Nanobody design against a bacterial DUF4258 protein

The target is a bacterial DUF4258 domain-containing protein, possibly just one domain of it. Its site combines hydrophobic strand residues, an arginine-rich helix and loops bearing acidic and aromatic side chains.

Target sequence: MRCREVKFSGHALRRMFERRISVDDVLAVVASGEVITEYPEDAPFPSYLILGFVRSLPIHVVVAKDKLSETCLTITAYPPDPAQWNVDFKTRRTP

Starting nanobody: EVQLVESGGGLVQPGGSLTLSCAASGSSISDLNVAWYRQAPGKKRELVAGIMIADIIGYMDSVKGRFTISRDNAKNSVYLQMNSLRAEDTAVYYCAANTWENEDRLYYWGQGTLVTVSS

Numbering runs sequentially along each chain rather than by an antibody scheme, and every mutation is in the binder. All structures and outcomes here are model predictions, so experiments might show different effects on binding.

What does Ile53→Tyr + Arg105→Phe, in the binding loops CDR2 and CDR3, do to the starting design?

Result: Predicted affinity is lower. Originally, Ile53 rests against target His11, while Arg105 lies on target Tyr39 and forms a salt bridge with target Asp42. The variant cannot be placed reliably, but phenylalanine has no charge to keep that bridge.

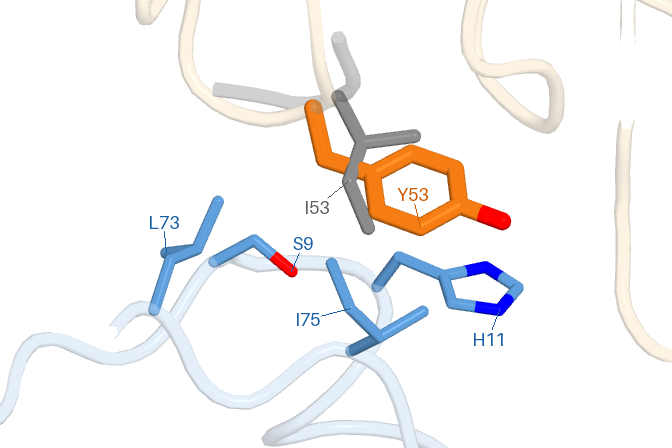
Ile53→Tyr near target Ser9, His11 and Leu73, with the old side chain gray, the new one orange and target residues blue. Each close-up shows one of several predicted models, with close polar atoms joined by dashes; some don't hold up in repeat predictions, and the text doesn't count them.

How does Met52→Ala + Glu103→Gly, in CDR2 and CDR3, compare with the start?

Result: It is predicted to bind more weakly. Met52 contacts target Pro44 and Ala64, and Glu103 hydrogen-bonds to target Trp85 and the backbone of target Asp81. The new geometry is uncertain, though trimming both side chains plausibly sacrifices these contacts.

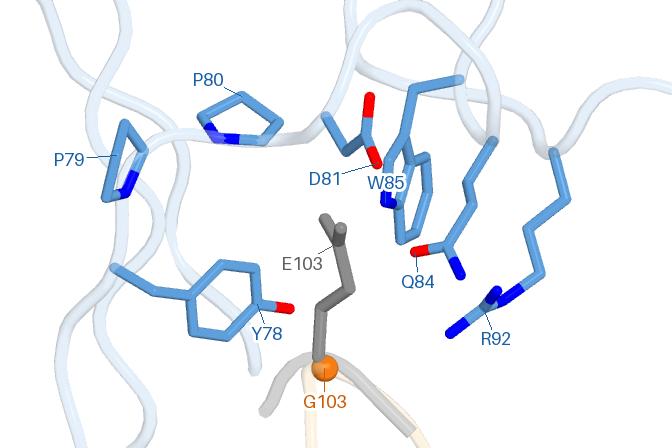
Glu103→Gly beside target Tyr78, Asp81, Trp85 and Arg92.

What follows from Met52→Leu + Ile57→Asp + Arg105→Gly, in the same loops?

Result: The modelled interface deteriorates sharply. No dependable arrangement emerges. Glycine cannot replace Arg105's salt bridge, and aspartate brings a charge where Ile57 grazed nonpolar target Pro44, so either may contribute.

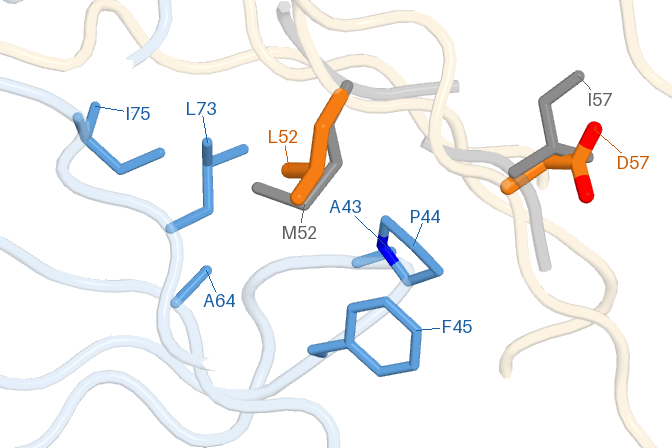
Met52→Leu + Ile57→Asp with target Pro44, Phe45 and Ala64.

How does Ile51→Tyr in CDR2 fare alongside Arg105→Met + Tyr107→Asp in CDR3?

Result: Predicted affinity is much lower. Ile51 and Tyr107 had only marginal contacts, and the new ones are unresolved. Methionine lacks arginine's charge, while Asp107 might repel nearby target Asp42.

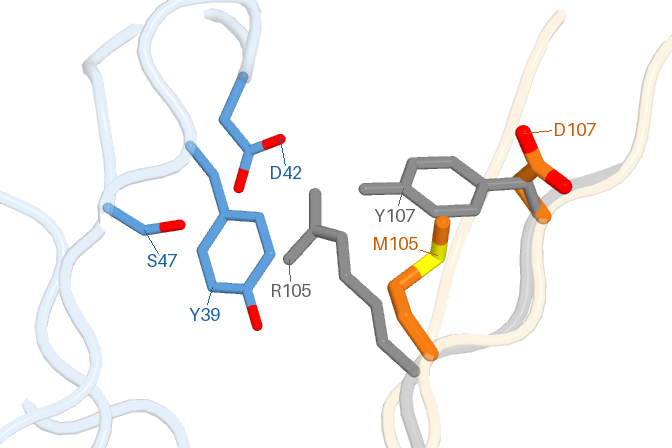
Arg105→Met + Tyr107→Asp, overlaid on the earlier design's pose, near target Tyr39, Asp42 and Ser47.

What happens with Asn98→Tyr + Glu103→Lys, both in CDR3?

Result: Weaker binding is predicted. Asn98 only brushed target Asp42, whereas Glu103 sat close to the like-charged target Asp81. Charge reversal might seem helpful there, but could disrupt Glu103's hydrogen bonds. Without a trustworthy structure, this remains an inference.

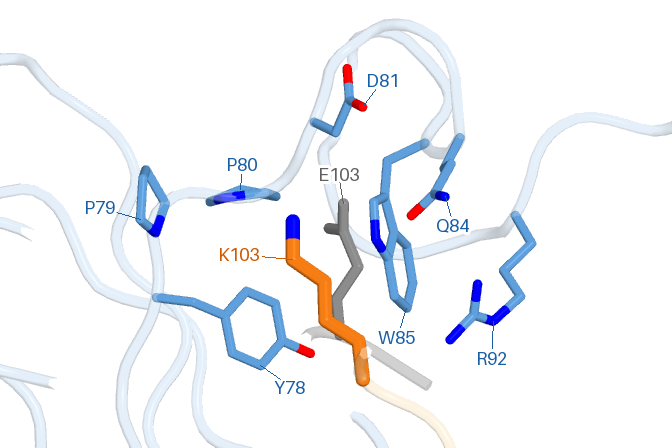
Glu103→Lys among target Asp81, Trp85 and Arg92.

What is the effect of Ile57→Gln + Asn102→Arg, in CDR2 and CDR3?

Result: The modelled interface deteriorates. Both original residues were peripheral, with Asn102 skimming target Arg19 and Tyr78. A new arginine could repel target Arg19, although the variant's placement is unsettled.

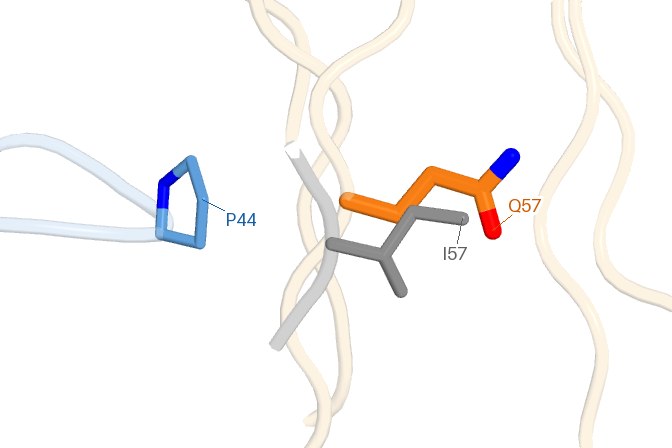
Ile57→Gln next to target Pro44.

How does the CDR2 pair Gly50→Ile + Met52→Ala perform?

Result: Its predicted affinity is lower. Gly50 lay just within reach of target Ala43 and Pro44. Isoleucine may crowd that loop while alanine gives up Met52's packing, but the model leaves the new contacts unclear.

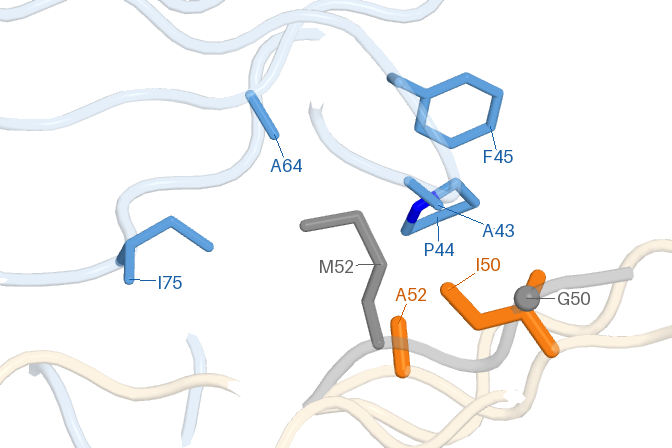
Gly50→Ile + Met52→Ala with target Ala43, Pro44 and Ala64.

What comes of Asn102→Asp + Glu103→Gly + Asp104→Arg, consecutive positions in CDR3?

Result: This variant is predicted to bind more weakly. Asp104 formed a salt bridge with target Arg92, which an arginine would tend to repel, and Glu103's side chain disappears too. No reliable complex is available to test either explanation.

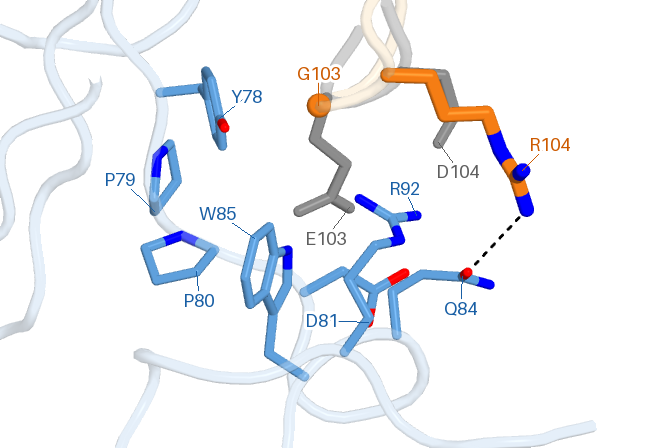
Glu103→Gly + Asp104→Arg near target Asp81, Trp85 and Arg92.

Where does Gly50→Ile + Gly58→Tyr + Arg105→Tyr, spanning CDR2 and CDR3, leave the design?

Result: Predicted affinity is lower, so the start remains the best design so far. Two glycines bordering target Pro44 gain bulk, and the positive partner of target Asp42 is removed. With the binding geometry in doubt, the cause stays open.

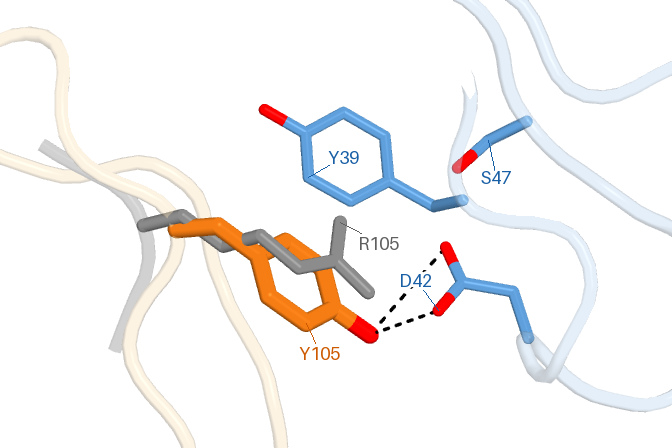
Arg105→Tyr beside target Tyr39, Asp42 and Ser47.

What does Ile53→Phe + Asn98→Leu, in CDR2 and CDR3, do?

Result: The modelled interface improves, making this the best design so far. Where Ile53 met target His11, Phe53 lies against target Phe8, Ser9 and Leu73. Leu98 makes fuller contact with target Asp42, while binder Ala54 loses target Ser9. Broader packing probably helps, though neither mutation is tested alone.

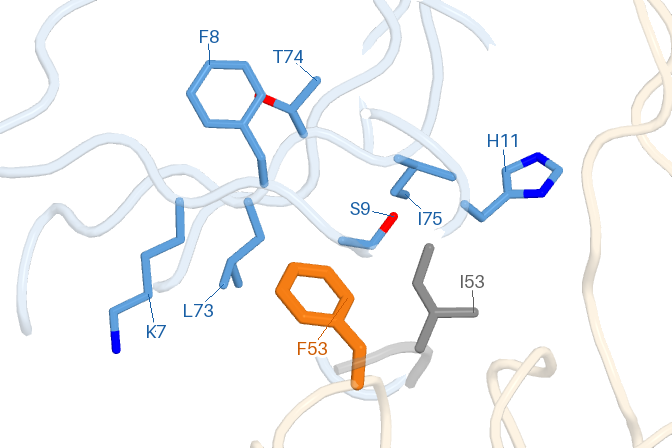
Ile53→Phe with target Phe8, Ser9, His11 and Leu73.

On that background, how does Met52→Ile + Phe53→Tyr + Trp100→Phe, in the same loops, fare?

Result: It is predicted to bind far more weakly. Ile52 lacks methionine's contacts with target Ala64 and Ile75. Tyr53 gains a hydrogen bond to the backbone of target Thr74 but leaves target Phe8, and Phe100 loses tryptophan's contacts with target Tyr39 and Tyr78. The combined loss of packing is a likely cause.

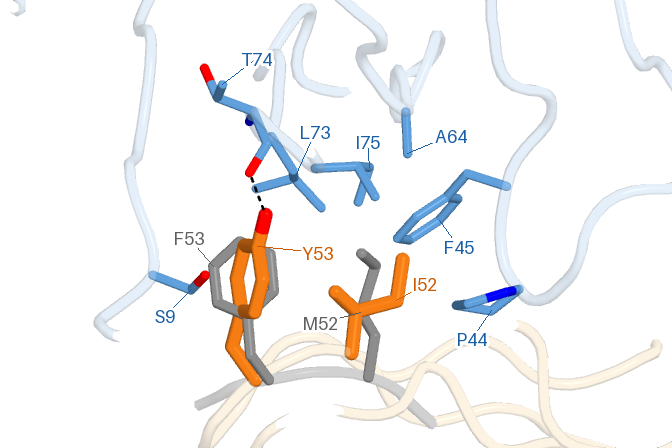
Met52→Ile + Phe53→Tyr among target Pro44, Ala64, Leu73 and Thr74.

What changes with Phe53→Glu in CDR2 and Glu103→Gly in CDR3?

Result: The modelled interface deteriorates. Glu53 hydrogen-bonds to the backbone of target Gly10 but gives up target Phe8 and Leu73. Gly103 retains only its backbone hydrogen bond to target Arg92. A new salt bridge between binder Glu101 and target Arg15 apparently fails to compensate.

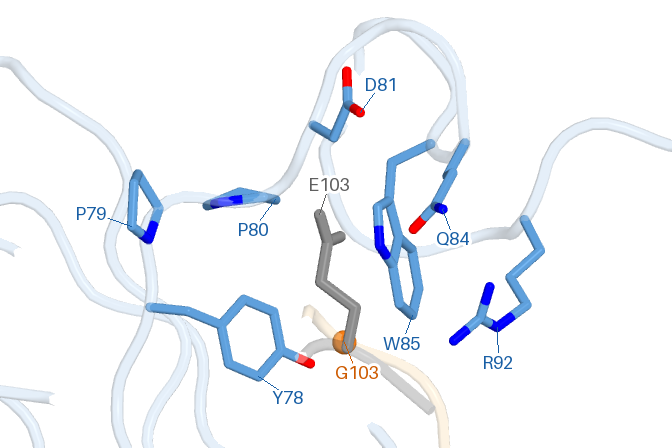
Glu103→Gly near target Tyr78, Asp81, Trp85 and Arg92.

How does Ala35→Trp + Arg105→Ile, in CDR1 and CDR3, compare with the best design so far?

Result: Predicted affinity is far lower. Ala35 made glancing contact with target Ala43, where tryptophan may not fit, and isoleucine cannot form the salt bridge to target Asp42. Both ideas are tentative because the variant finds no convincing position.

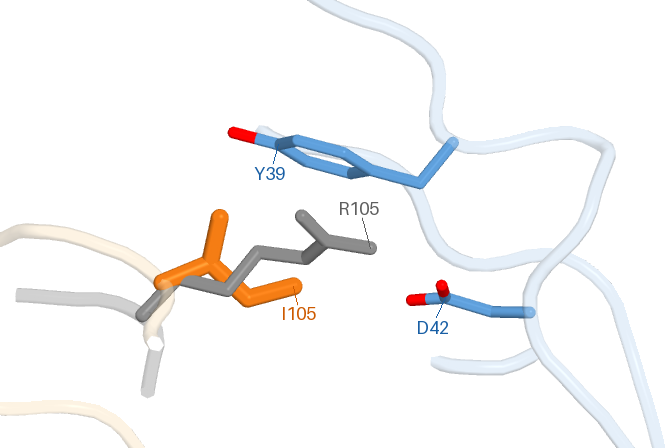
Arg105→Ile beside target Tyr39 and Asp42.

What is the effect of Ile56→Ser + Ile57→Thr, neighbours in CDR2?

Result: The variant is predicted to bind more tightly, and both mutations are kept. Ser56 retains contact with target Phe45 but loses target Leu73, and Thr57 stays peripheral. Binder Phe53 gains target Thr74, while binder Tyr37 and Leu98 lose contacts with target Glu41 and Asp42, respectively. These shifts do not clearly explain the gain.

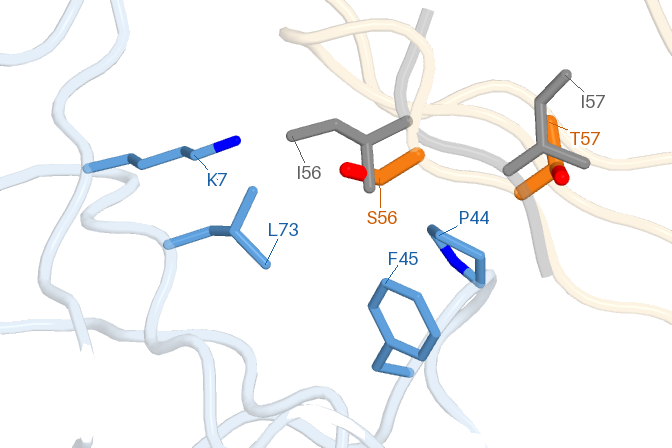
Ile56→Ser + Ile57→Thr with target Pro44, Phe45 and Leu73.

What follows from Gly58→Lys + Trp100→His + Asn102→Asp, across CDR2 and CDR3?

Result: Predicted affinity is higher, and all three carry forward. Lys58 rests against target Pro44 and Phe45, where glycine offered little. His100 loses target Thr76 but keeps target Tyr39, Val62 and Ile75 and adds a hydrogen bond to target Asp42, suggesting that a smaller ring can suit this position. Asp102 turns a hydrogen bond with target Arg19 into a salt bridge and engages target Thr76 and Tyr78. Better polar pairing may help, but Asn102→Asp also appeared in an earlier losing variant, so no single mutation earns the credit.

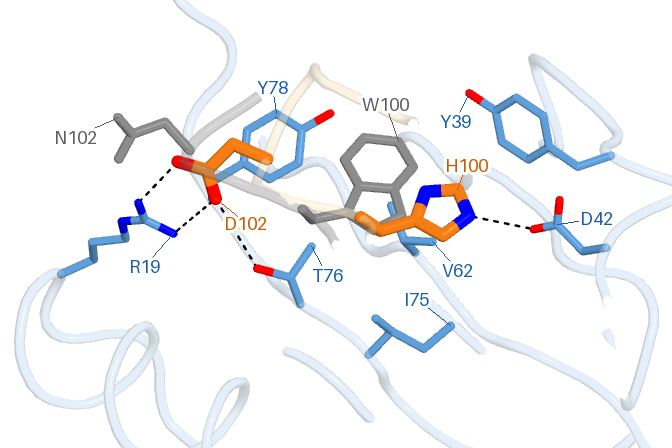
Trp100→His + Asn102→Asp among target Arg19, Tyr39, Asp42 and Thr76.

How does Asn33→His + Ala54→Asp + Leu106→Asp, one mutation in each CDR, perform?

Result: Binding is predicted to be weaker. His33 reaches target Ile75 but forfeits contact with target Pro44 and a hydrogen bond to the backbone of target Ala43. Asp54 forms a salt bridge with target Lys7, while position 106 has no consistent partner before or after. Binder Met52 and Phe53 also shed packing, and together the losses may outweigh the bridge.

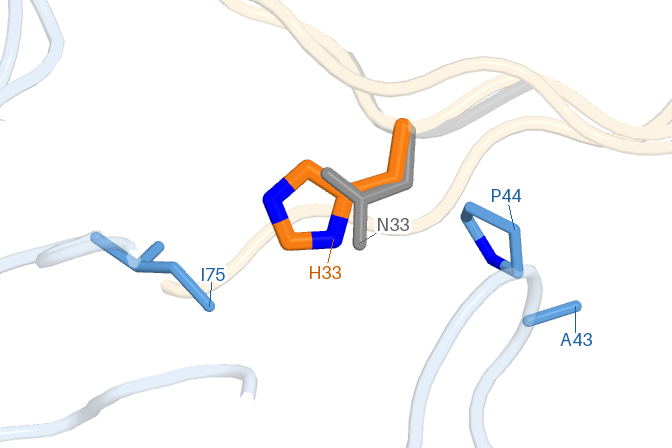
Asn33→His near target Ala43, Pro44 and Ile75.

The best design overall carries Ile53→Phe + Ile56→Ser + Ile57→Thr + Gly58→Lys + Asn98→Leu + Trp100→His + Asn102→Asp. It is predicted to bind far more tightly than the start, with a confidently modelled interface.

Final sequence: EVQLVESGGGLVQPGGSLTLSCAASGSSISDLNVAWYRQAPGKKRELVAGIMFADSTKYMDSVKGRFTISRDNAKNSVYLQMNSLRAEDTAVYYCAALTHEDEDRLYYWGQGTLVTVSS

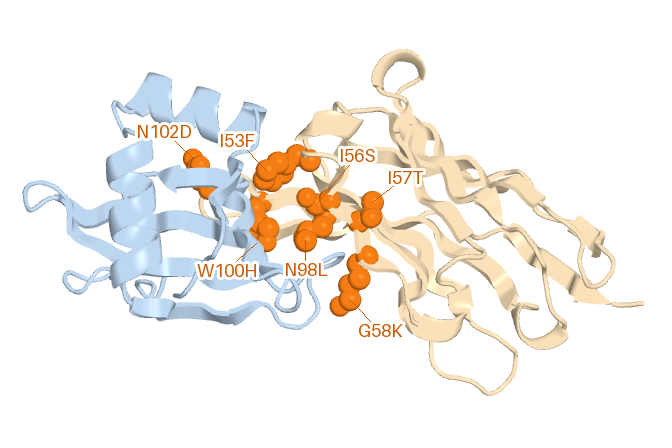
The whole final complex, with the target pale blue, the binder pale orange and side chains that differ from the start as orange spheres.

Against this target, the predictions favor hydrophobic packing from CDR2: a long, flexible Met52 reaching target Pro44, Ala64 and Ile75, and an aromatic Phe53 against target Phe8 and Leu73. Small polar residues suit binder positions 56 and 57, with lysine at 58 lying along target Pro44 and Phe45.

In CDR3, they favor leucine at 98, a ring at 100 that keeps contact with target Tyr39, and well-matched polar groups. Binder Glu101, Asp102 and Arg105 pair with target Arg15, Arg19 and Asp42, respectively, and binder Glu103 hydrogen-bonds to target Trp85. In CDR1, Asp31 pairs with target Arg14.

The predictions discourage replacing binder Met52, Glu103 or Arg105, or adding bulk at binder Gly50, since every variant that does so fares worse. Those mutations always come with others, so each position's individual importance remains an inference.